Researcher: The binder covers a patch of strands, loops and short helical stretches, where aromatic side chains lie among charged ones. The target is a DUF985 domain-containing protein from an unclassified Synechococcus.

Target sequence: MNNLEGLIQQHQLKRHPEGGWYRELHRSTALVQRPDAAKRPGLTAILFLLPKDEISCWHRVVGADEAWIHIDGADLNLFQCKPDGSGLQETSLNRNNPLHVVPGGCWQAARCDGSYALVSCCVGPGFDFADFEMLRQQLESKRPVLPHPELI

Starting 65-residue minibinder: QFNFDLSEPEKLESEYDKQMFYIGLLDEMKKAGMTKEEQLEFYKEKIKNFDKEFSKRFYEYLKKR

How do they meet?

Modeller: Every structure and change in binding here is computed, not measured. The binder's second helix runs from the target's His16 and Tyr22 past Phe129 to Gln137, and its fourth helix also meets Phe129. Each mutant is compared with the parent sequence, the best design so far.

Researcher: True or false: R57L with F58L changes predicted binding very little.

Modeller: False; it deteriorates sharply. In the parent, both residues lie against the target's Phe129, and Arg57 forms a salt bridge with the target's Asp128. Leucine offers neither charge nor ring, which may matter, but the mutant has no reliable placement to inspect.

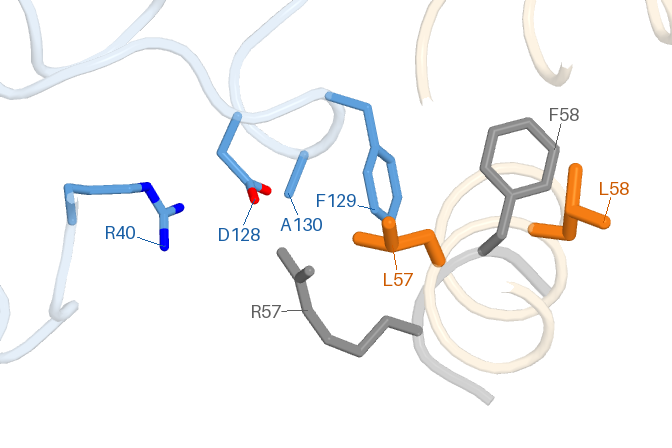
R57L and F58L laid onto the parent's pose near target Asp128 and Phe129, with old side chains gray, new ones orange and target residues blue. These views use one predicted model apiece and draw its polar contacts as dashes; the discussion ignores those that don't recur across predictions.

Researcher: Briefly: M20L, I23S, D27H and R65H, and binding?

Modeller: They impair it greatly in the prediction, again leaving the pose uncertain. In the parent, Met20 and Ile23 cover the target's Pro17 and nearby rings, while Asp27 and Arg65 pair with its Arg136 and Glu133. Nonpolar and ionic contacts are disturbed together, so no single edit can be blamed.

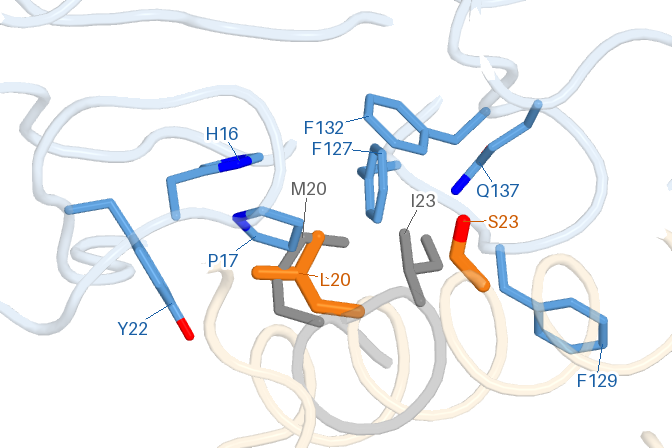
M20L and I23S near target Pro17, Phe127 and Phe129.

Researcher: Would L26F with Q39F make the binder bind any differently?

Modeller: Yes, more weakly, as modelled. Phe26 rests against the target's Gln137 as leucine did, and position 39 has no lasting target contact either way. The contacts don't explain the decline.

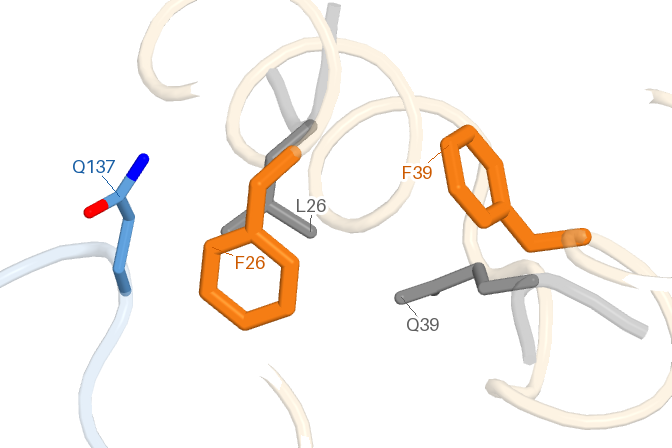
L26F and Q39F, with target Gln137.

Researcher: True or false: L26Y with F54L makes little difference.

Modeller: False; predicted binding improves. Tyr26 still meets the target's Gln137, and Leu54 its Phe129, so that contact needs no ring at position 54. The binder's Ile23 gains the target's Phe127 and its Asp27 gains Met134, though hydrogen bonds are rearranged. Closer nonpolar packing may be the benefit. Both edits enter the parent sequence.

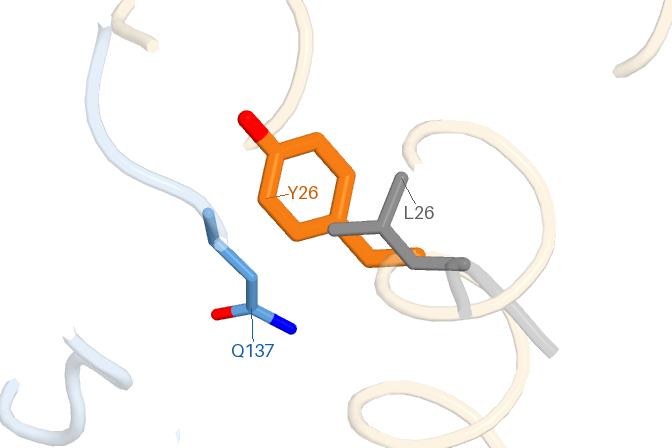
L26Y beside target Gln137.

Researcher: What do Y16T, K30N and R57M do?

Modeller: They are predicted to impair binding badly. Tyr16 hydrogen-bonds to the target's His16 and nestles among its Tyr22, Glu24, Ile46 and Phe127. Threonine finds other hydrogen bonds but loses His16, Ile46 and Phe127, probably because it is too short. Met57 also gives up the salt bridge to target Asp128, and Asn30 only grazes target Gln137.

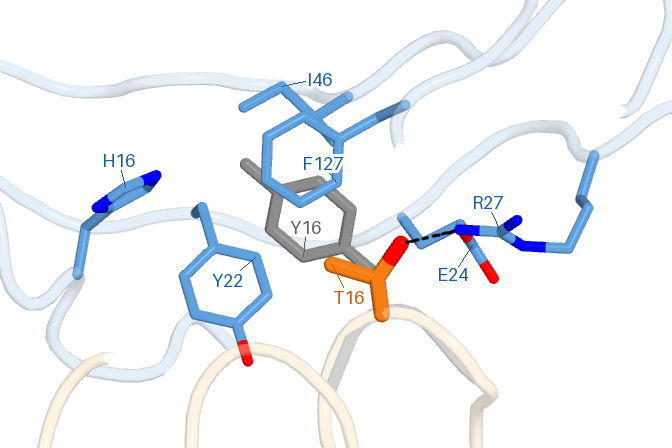
Y16T among target His16, Tyr22, Ile46 and Phe127.

Researcher: Would E15D, Y16W, G24F and Y61W together alter binding?

Modeller: Yes, it is expected to be much weaker. Trp16 keeps most of tyrosine's neighbours but loses the target's His16, hydrogen bond included. Asp15 and Trp61 keep their partners and Phe24 leans on target Pro17, yet the binder's Arg65 loses its hydrogen bonds to the target's backbone. Extra bulk seems a poor exchange for those polar contacts.

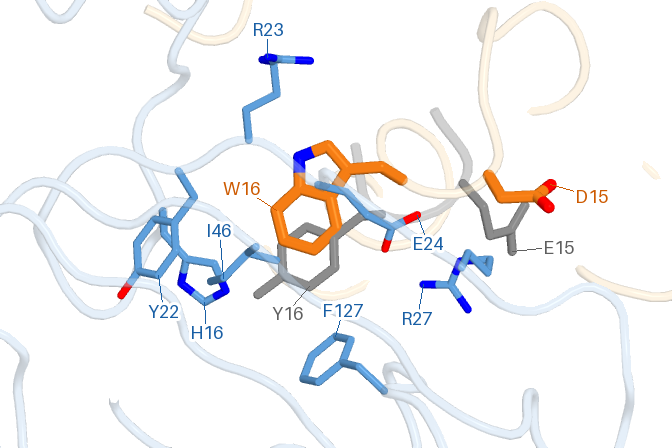
Y16W and E15D near target His16, Glu24 and Arg27.

Researcher: True or false: G24T, K46H and E60D change binding very little.

Modeller: True, in the prediction. Thr24 only brushes the target's Pro17, as glycine did, and positions 46 and 60 make no sustained target contact. A new salt bridge from binder Glu13 to target Lys14 brings no evident gain. The parent sequence stays.

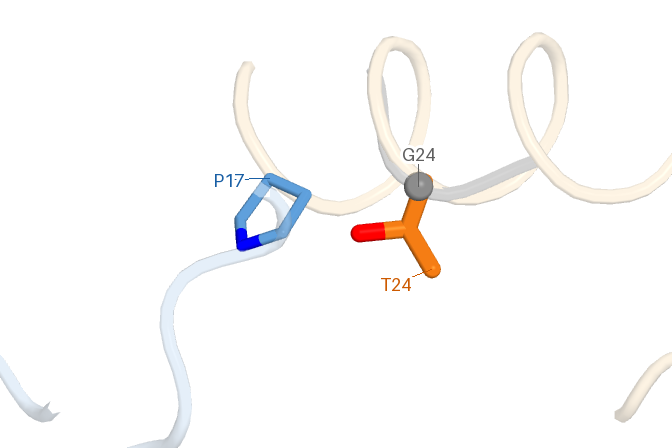
G24T beside target Pro17.

Researcher: Briefly: G24T with Y26A?

Modeller: Modelled binding is impaired. Thr24 remains marginal, while Ala26 hardly reaches the target's Gln137, which tyrosine lay against. The binder's Asp27 also loses its hydrogen bond to that glutamine. Thinner contact there may contribute in this combination, although other contacts shift too.

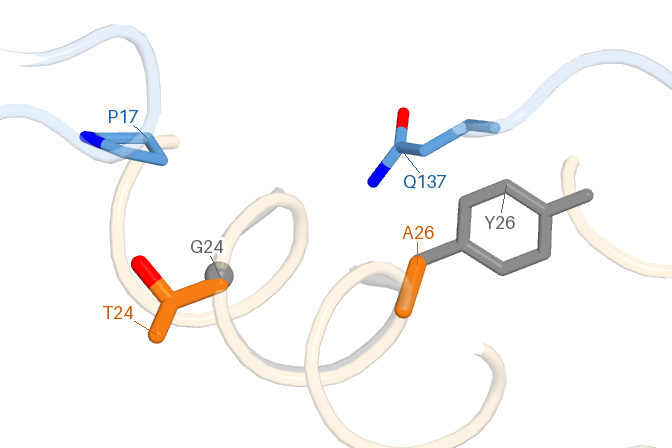
Y26A and G24T with target Gln137 and Pro17.

Researcher: Would D27F with F58L bind any differently?

Modeller: Yes, far more weakly, by prediction. Phe27 touches the target's Pro17, Met134 and Gln137, but cannot replace aspartate's salt bridge to Arg136 or hydrogen bond to Gln137. Position 58 only skims target Phe129 before and after, so the lost charge is the likelier cause.

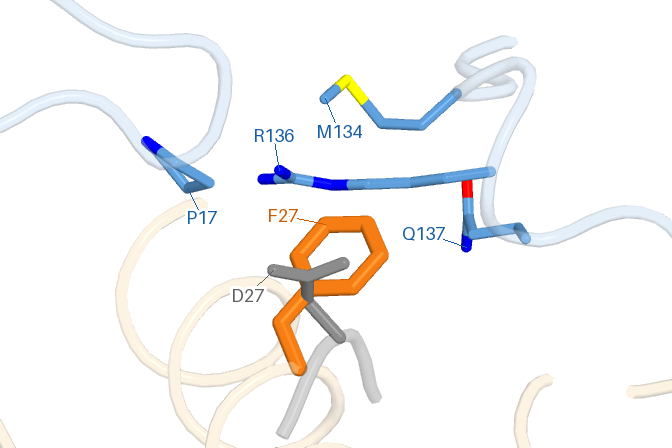
D27F among target Pro17, Met134, Arg136 and Gln137.

Researcher: True or false: M20I, I23V, Y26L and D27N leave binding much the same.

Modeller: False; computed binding deteriorates. Ile20 and Leu26 keep their partners, but the shorter Val23 loses the target's Phe127 and Phe129. Neutral Asn27 holds the hydrogen bond to target Gln137 while losing Arg136 and Met134. These conservative edits plausibly remove needed reach and charge.

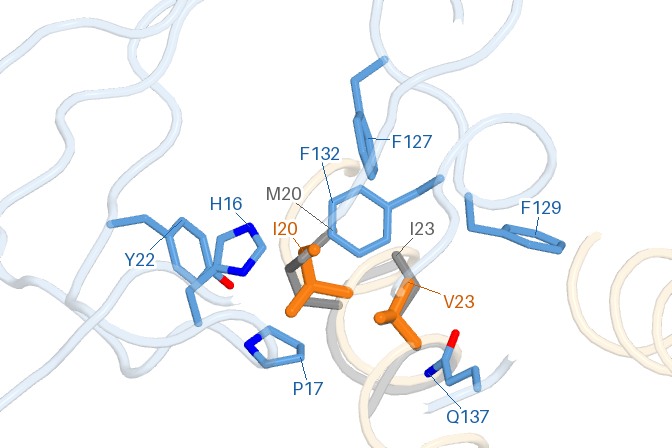
I23V and M20I near target Pro17, Phe127 and Phe129.

Researcher: And E15D, Y16F, M20F and D27E?

Modeller: They severely impair predicted binding. Phe16, lacking the hydroxyl, loses the target's His16 and Tyr22 and shifts toward its Arg27 and Thr44. Phe20 keeps methionine's neighbours, Glu27 keeps the salt bridge to target Arg136, and Asp15 gains one to target Arg27. The displaced ring at 16 is a suspect, though the edits aren't separated.

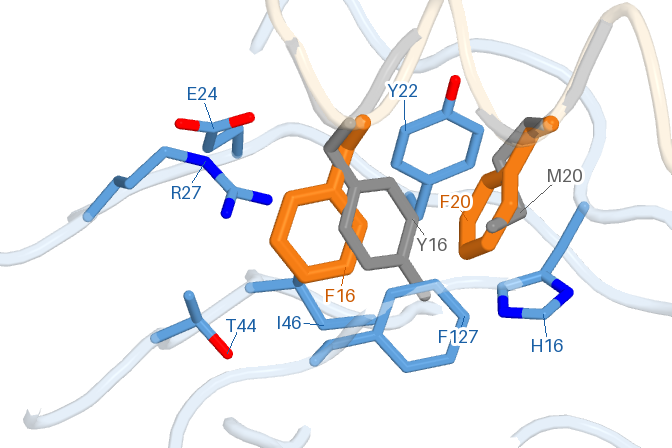
Y16F and M20F near target His16, Tyr22 and Phe127.

Researcher: Would Y26A, F42Y and N49D change anything?

Modeller: Yes, binding is predicted to weaken. Positions 42 and 49 make no lasting target contact, and Ala26 again nearly lets go of the target's Gln137. The binder's Asp27 loses its hydrogen bond there and its Ile23 loses target Phe127, which may contribute.

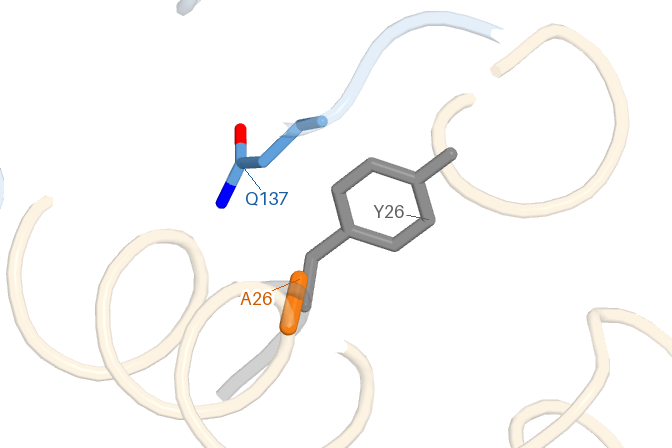
Y26A next to target Gln137.

Researcher: True or false: I23S, K30Y and Y61E have little effect.

Modeller: False; modelled binding falls steeply. Ile23 sits against the target's Pro17, Phe127, Phe129 and Phe132, a nonpolar cluster that small, polar serine scarcely reaches. Glu61 loses Phe129 too, while Tyr30 simply takes over lysine's contact with target Gln137. Uncovering that cluster is the probable cost.

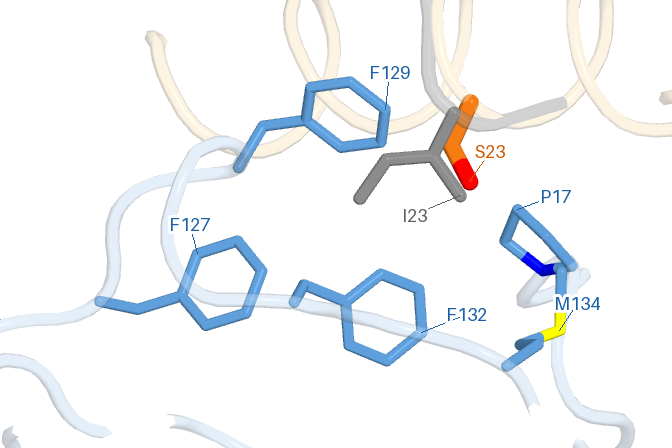
I23S facing target Pro17, Phe127, Phe129 and Phe132.

Researcher: Briefly: E15R, M20F and R57K?

Modeller: A large predicted loss. Arg15 puts a positive charge beside the target's Arg27, while Lys57 preserves the salt bridge to its Asp128. Phe20 keeps its partners, but the binder's unedited Tyr16 loses the target's His16 and Tyr22. Position 16 was displaced in the earlier M20F mutant too, so crowding may add to charge repulsion.

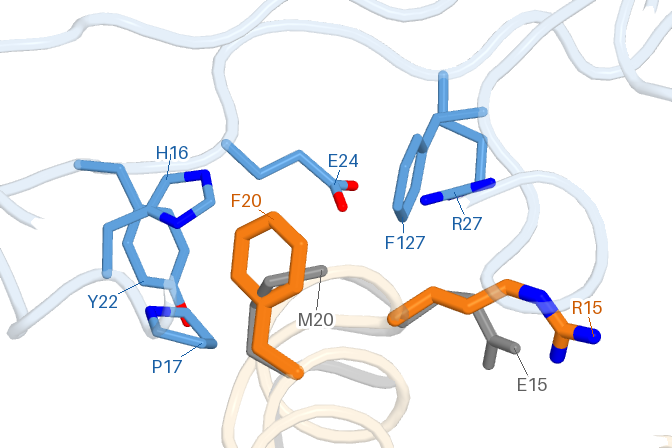
M20F and E15R near target His16, Tyr22 and Arg27.

Researcher: Would E13R, K31R and Y61N bind any differently?

Modeller: Yes, much more weakly in the model. Arg13 and Arg31 make no steady contribution to the interface. Asn61 leaves the target's Phe129 and Ala130 and hydrogen-bonds to the backbone of its Arg136 and Gln138. Those bonds apparently don't compensate for the ring's packing.

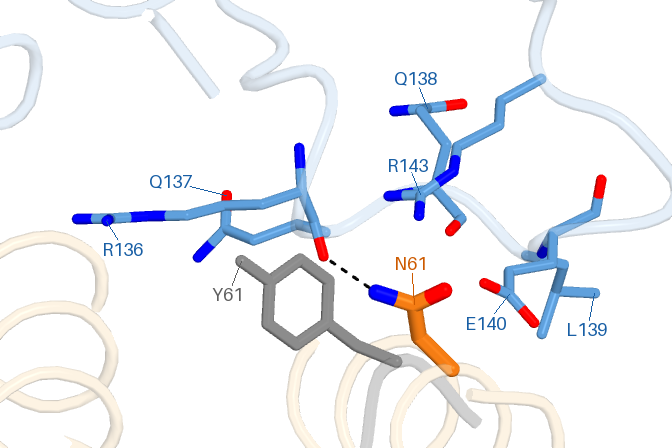
Y61N near target Arg136 and Gln138, with the old binder laid onto the new pose.

Researcher: True or false: P9L, Y26A and N49D change binding very little.

Modeller: False; predicted binding improves, and all three edits join the parent sequence. Leu9 and Asp49 have no lasting target contact, and Ala26 only grazes the target's Gln137. Elsewhere, binder Gln19 gains a hydrogen bond to target Asp128 and binder Tyr22 meets target Phe129, while other contacts lapse. Y26A also appeared in weaker mutants, so the ring seems dispensable in the right company. Replacing proline might steady the first helix, but no mutant isolates P9L.

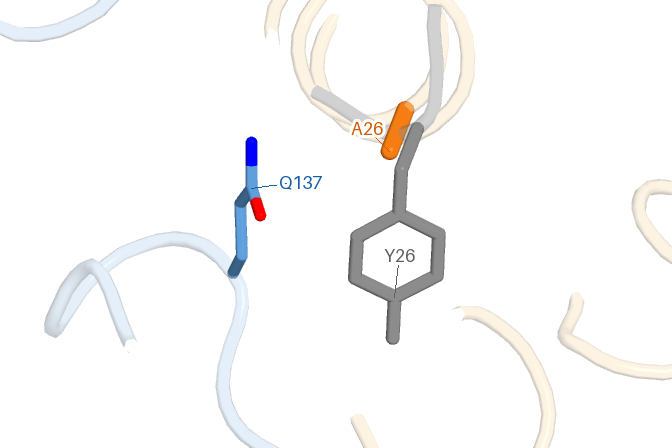
Y26A alongside target Gln137.

Researcher: What about G24T, F42Y, F50L and E60D?

Modeller: They improve computed binding and are all carried forward. Thr24 still just brushes the target's Pro17, and the others make no persistent contact. The binder's Tyr16 regains packing against target His16, while its Phe58 leaves target Phe129. An indirect adjustment of the fold is possible, but the contacts don't identify the responsible edit.

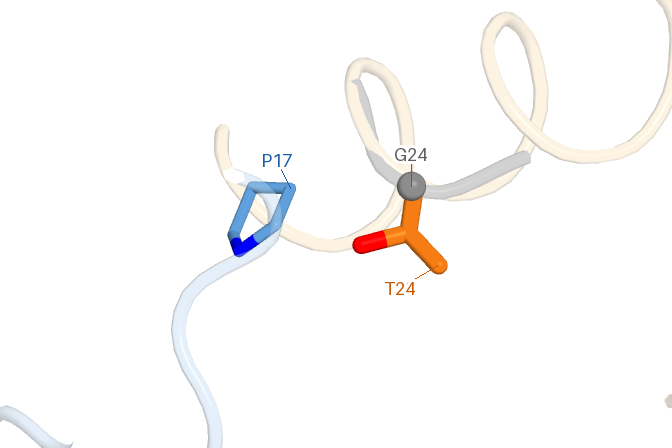
G24T next to target Pro17.

Researcher: Would Y16R with D27G bind any differently?

Modeller: Yes, more weakly, as predicted. Arg16 gains a salt bridge to the target's Glu24, but loses its His16 and Ile46 and sits near its positive Arg27. Gly27 gives up the target's Arg136 and Met134. The new ion pair apparently cannot repay those losses, and the parent sequence stays.

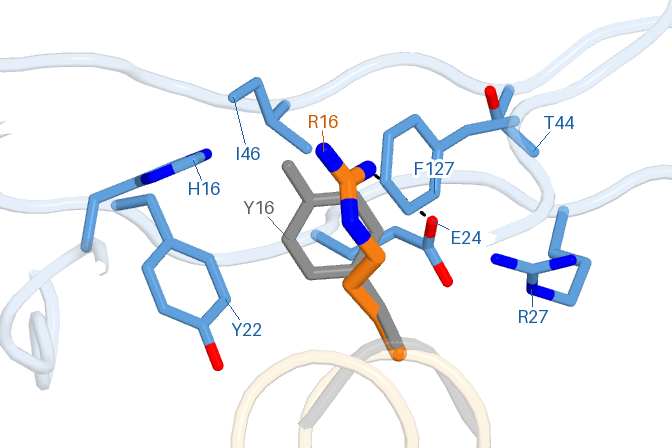
Y16R among target His16, Glu24 and Arg27.

Researcher: Which design is best overall?

Modeller: The one carrying P9L, G24T, Y26A, F42Y, N49D, F50L, F54L and E60D. It has a confidently modelled interface and is predicted to bind far better than the start.

Final sequence: QFNFDLSELEKLESEYDKQMFYITLADEMKKAGMTKEEQLEYYKEKIKDLDKELSKRFYDYLKKR

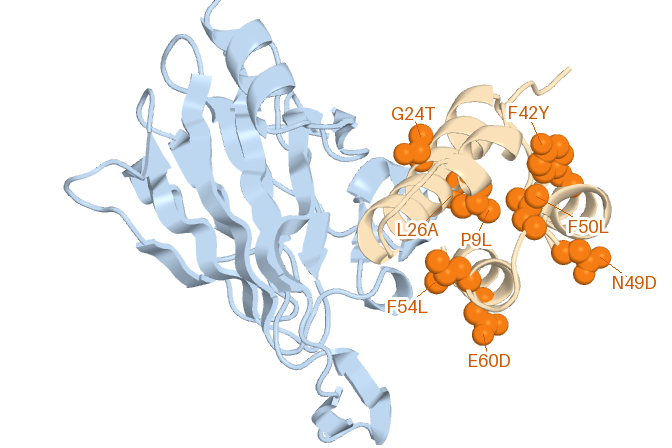
The final complex, with the target pale blue, the binder pale orange and side chains that differ from the start as orange spheres.

Researcher: So what does this target want from a binder?

Modeller: The predictions favor keeping the central contacts and varying their surroundings, though grouped edits make each assignment an inference. At binder position 16 they favor tyrosine, which both packs and hydrogen-bonds to the target's His16. They favor flexible methionine at 20 and isoleucine at 23 over the target's Pro17 and neighbouring rings, and tyrosine at 61 against its Phe129, where leucine suffices at 54. Aspartate at 27 suits the target's Arg136, and arginine at 57 its Asp128. The binder's Asp17, Gln19 and Arg65 supply further polar contacts.

They disfavor small or polar replacements at binder positions 23 and 61, the substitutes tried for Tyr16, a bulky ring at 20, loss of charge at 27 or 57, and a positive charge at 15 facing the target's Arg27.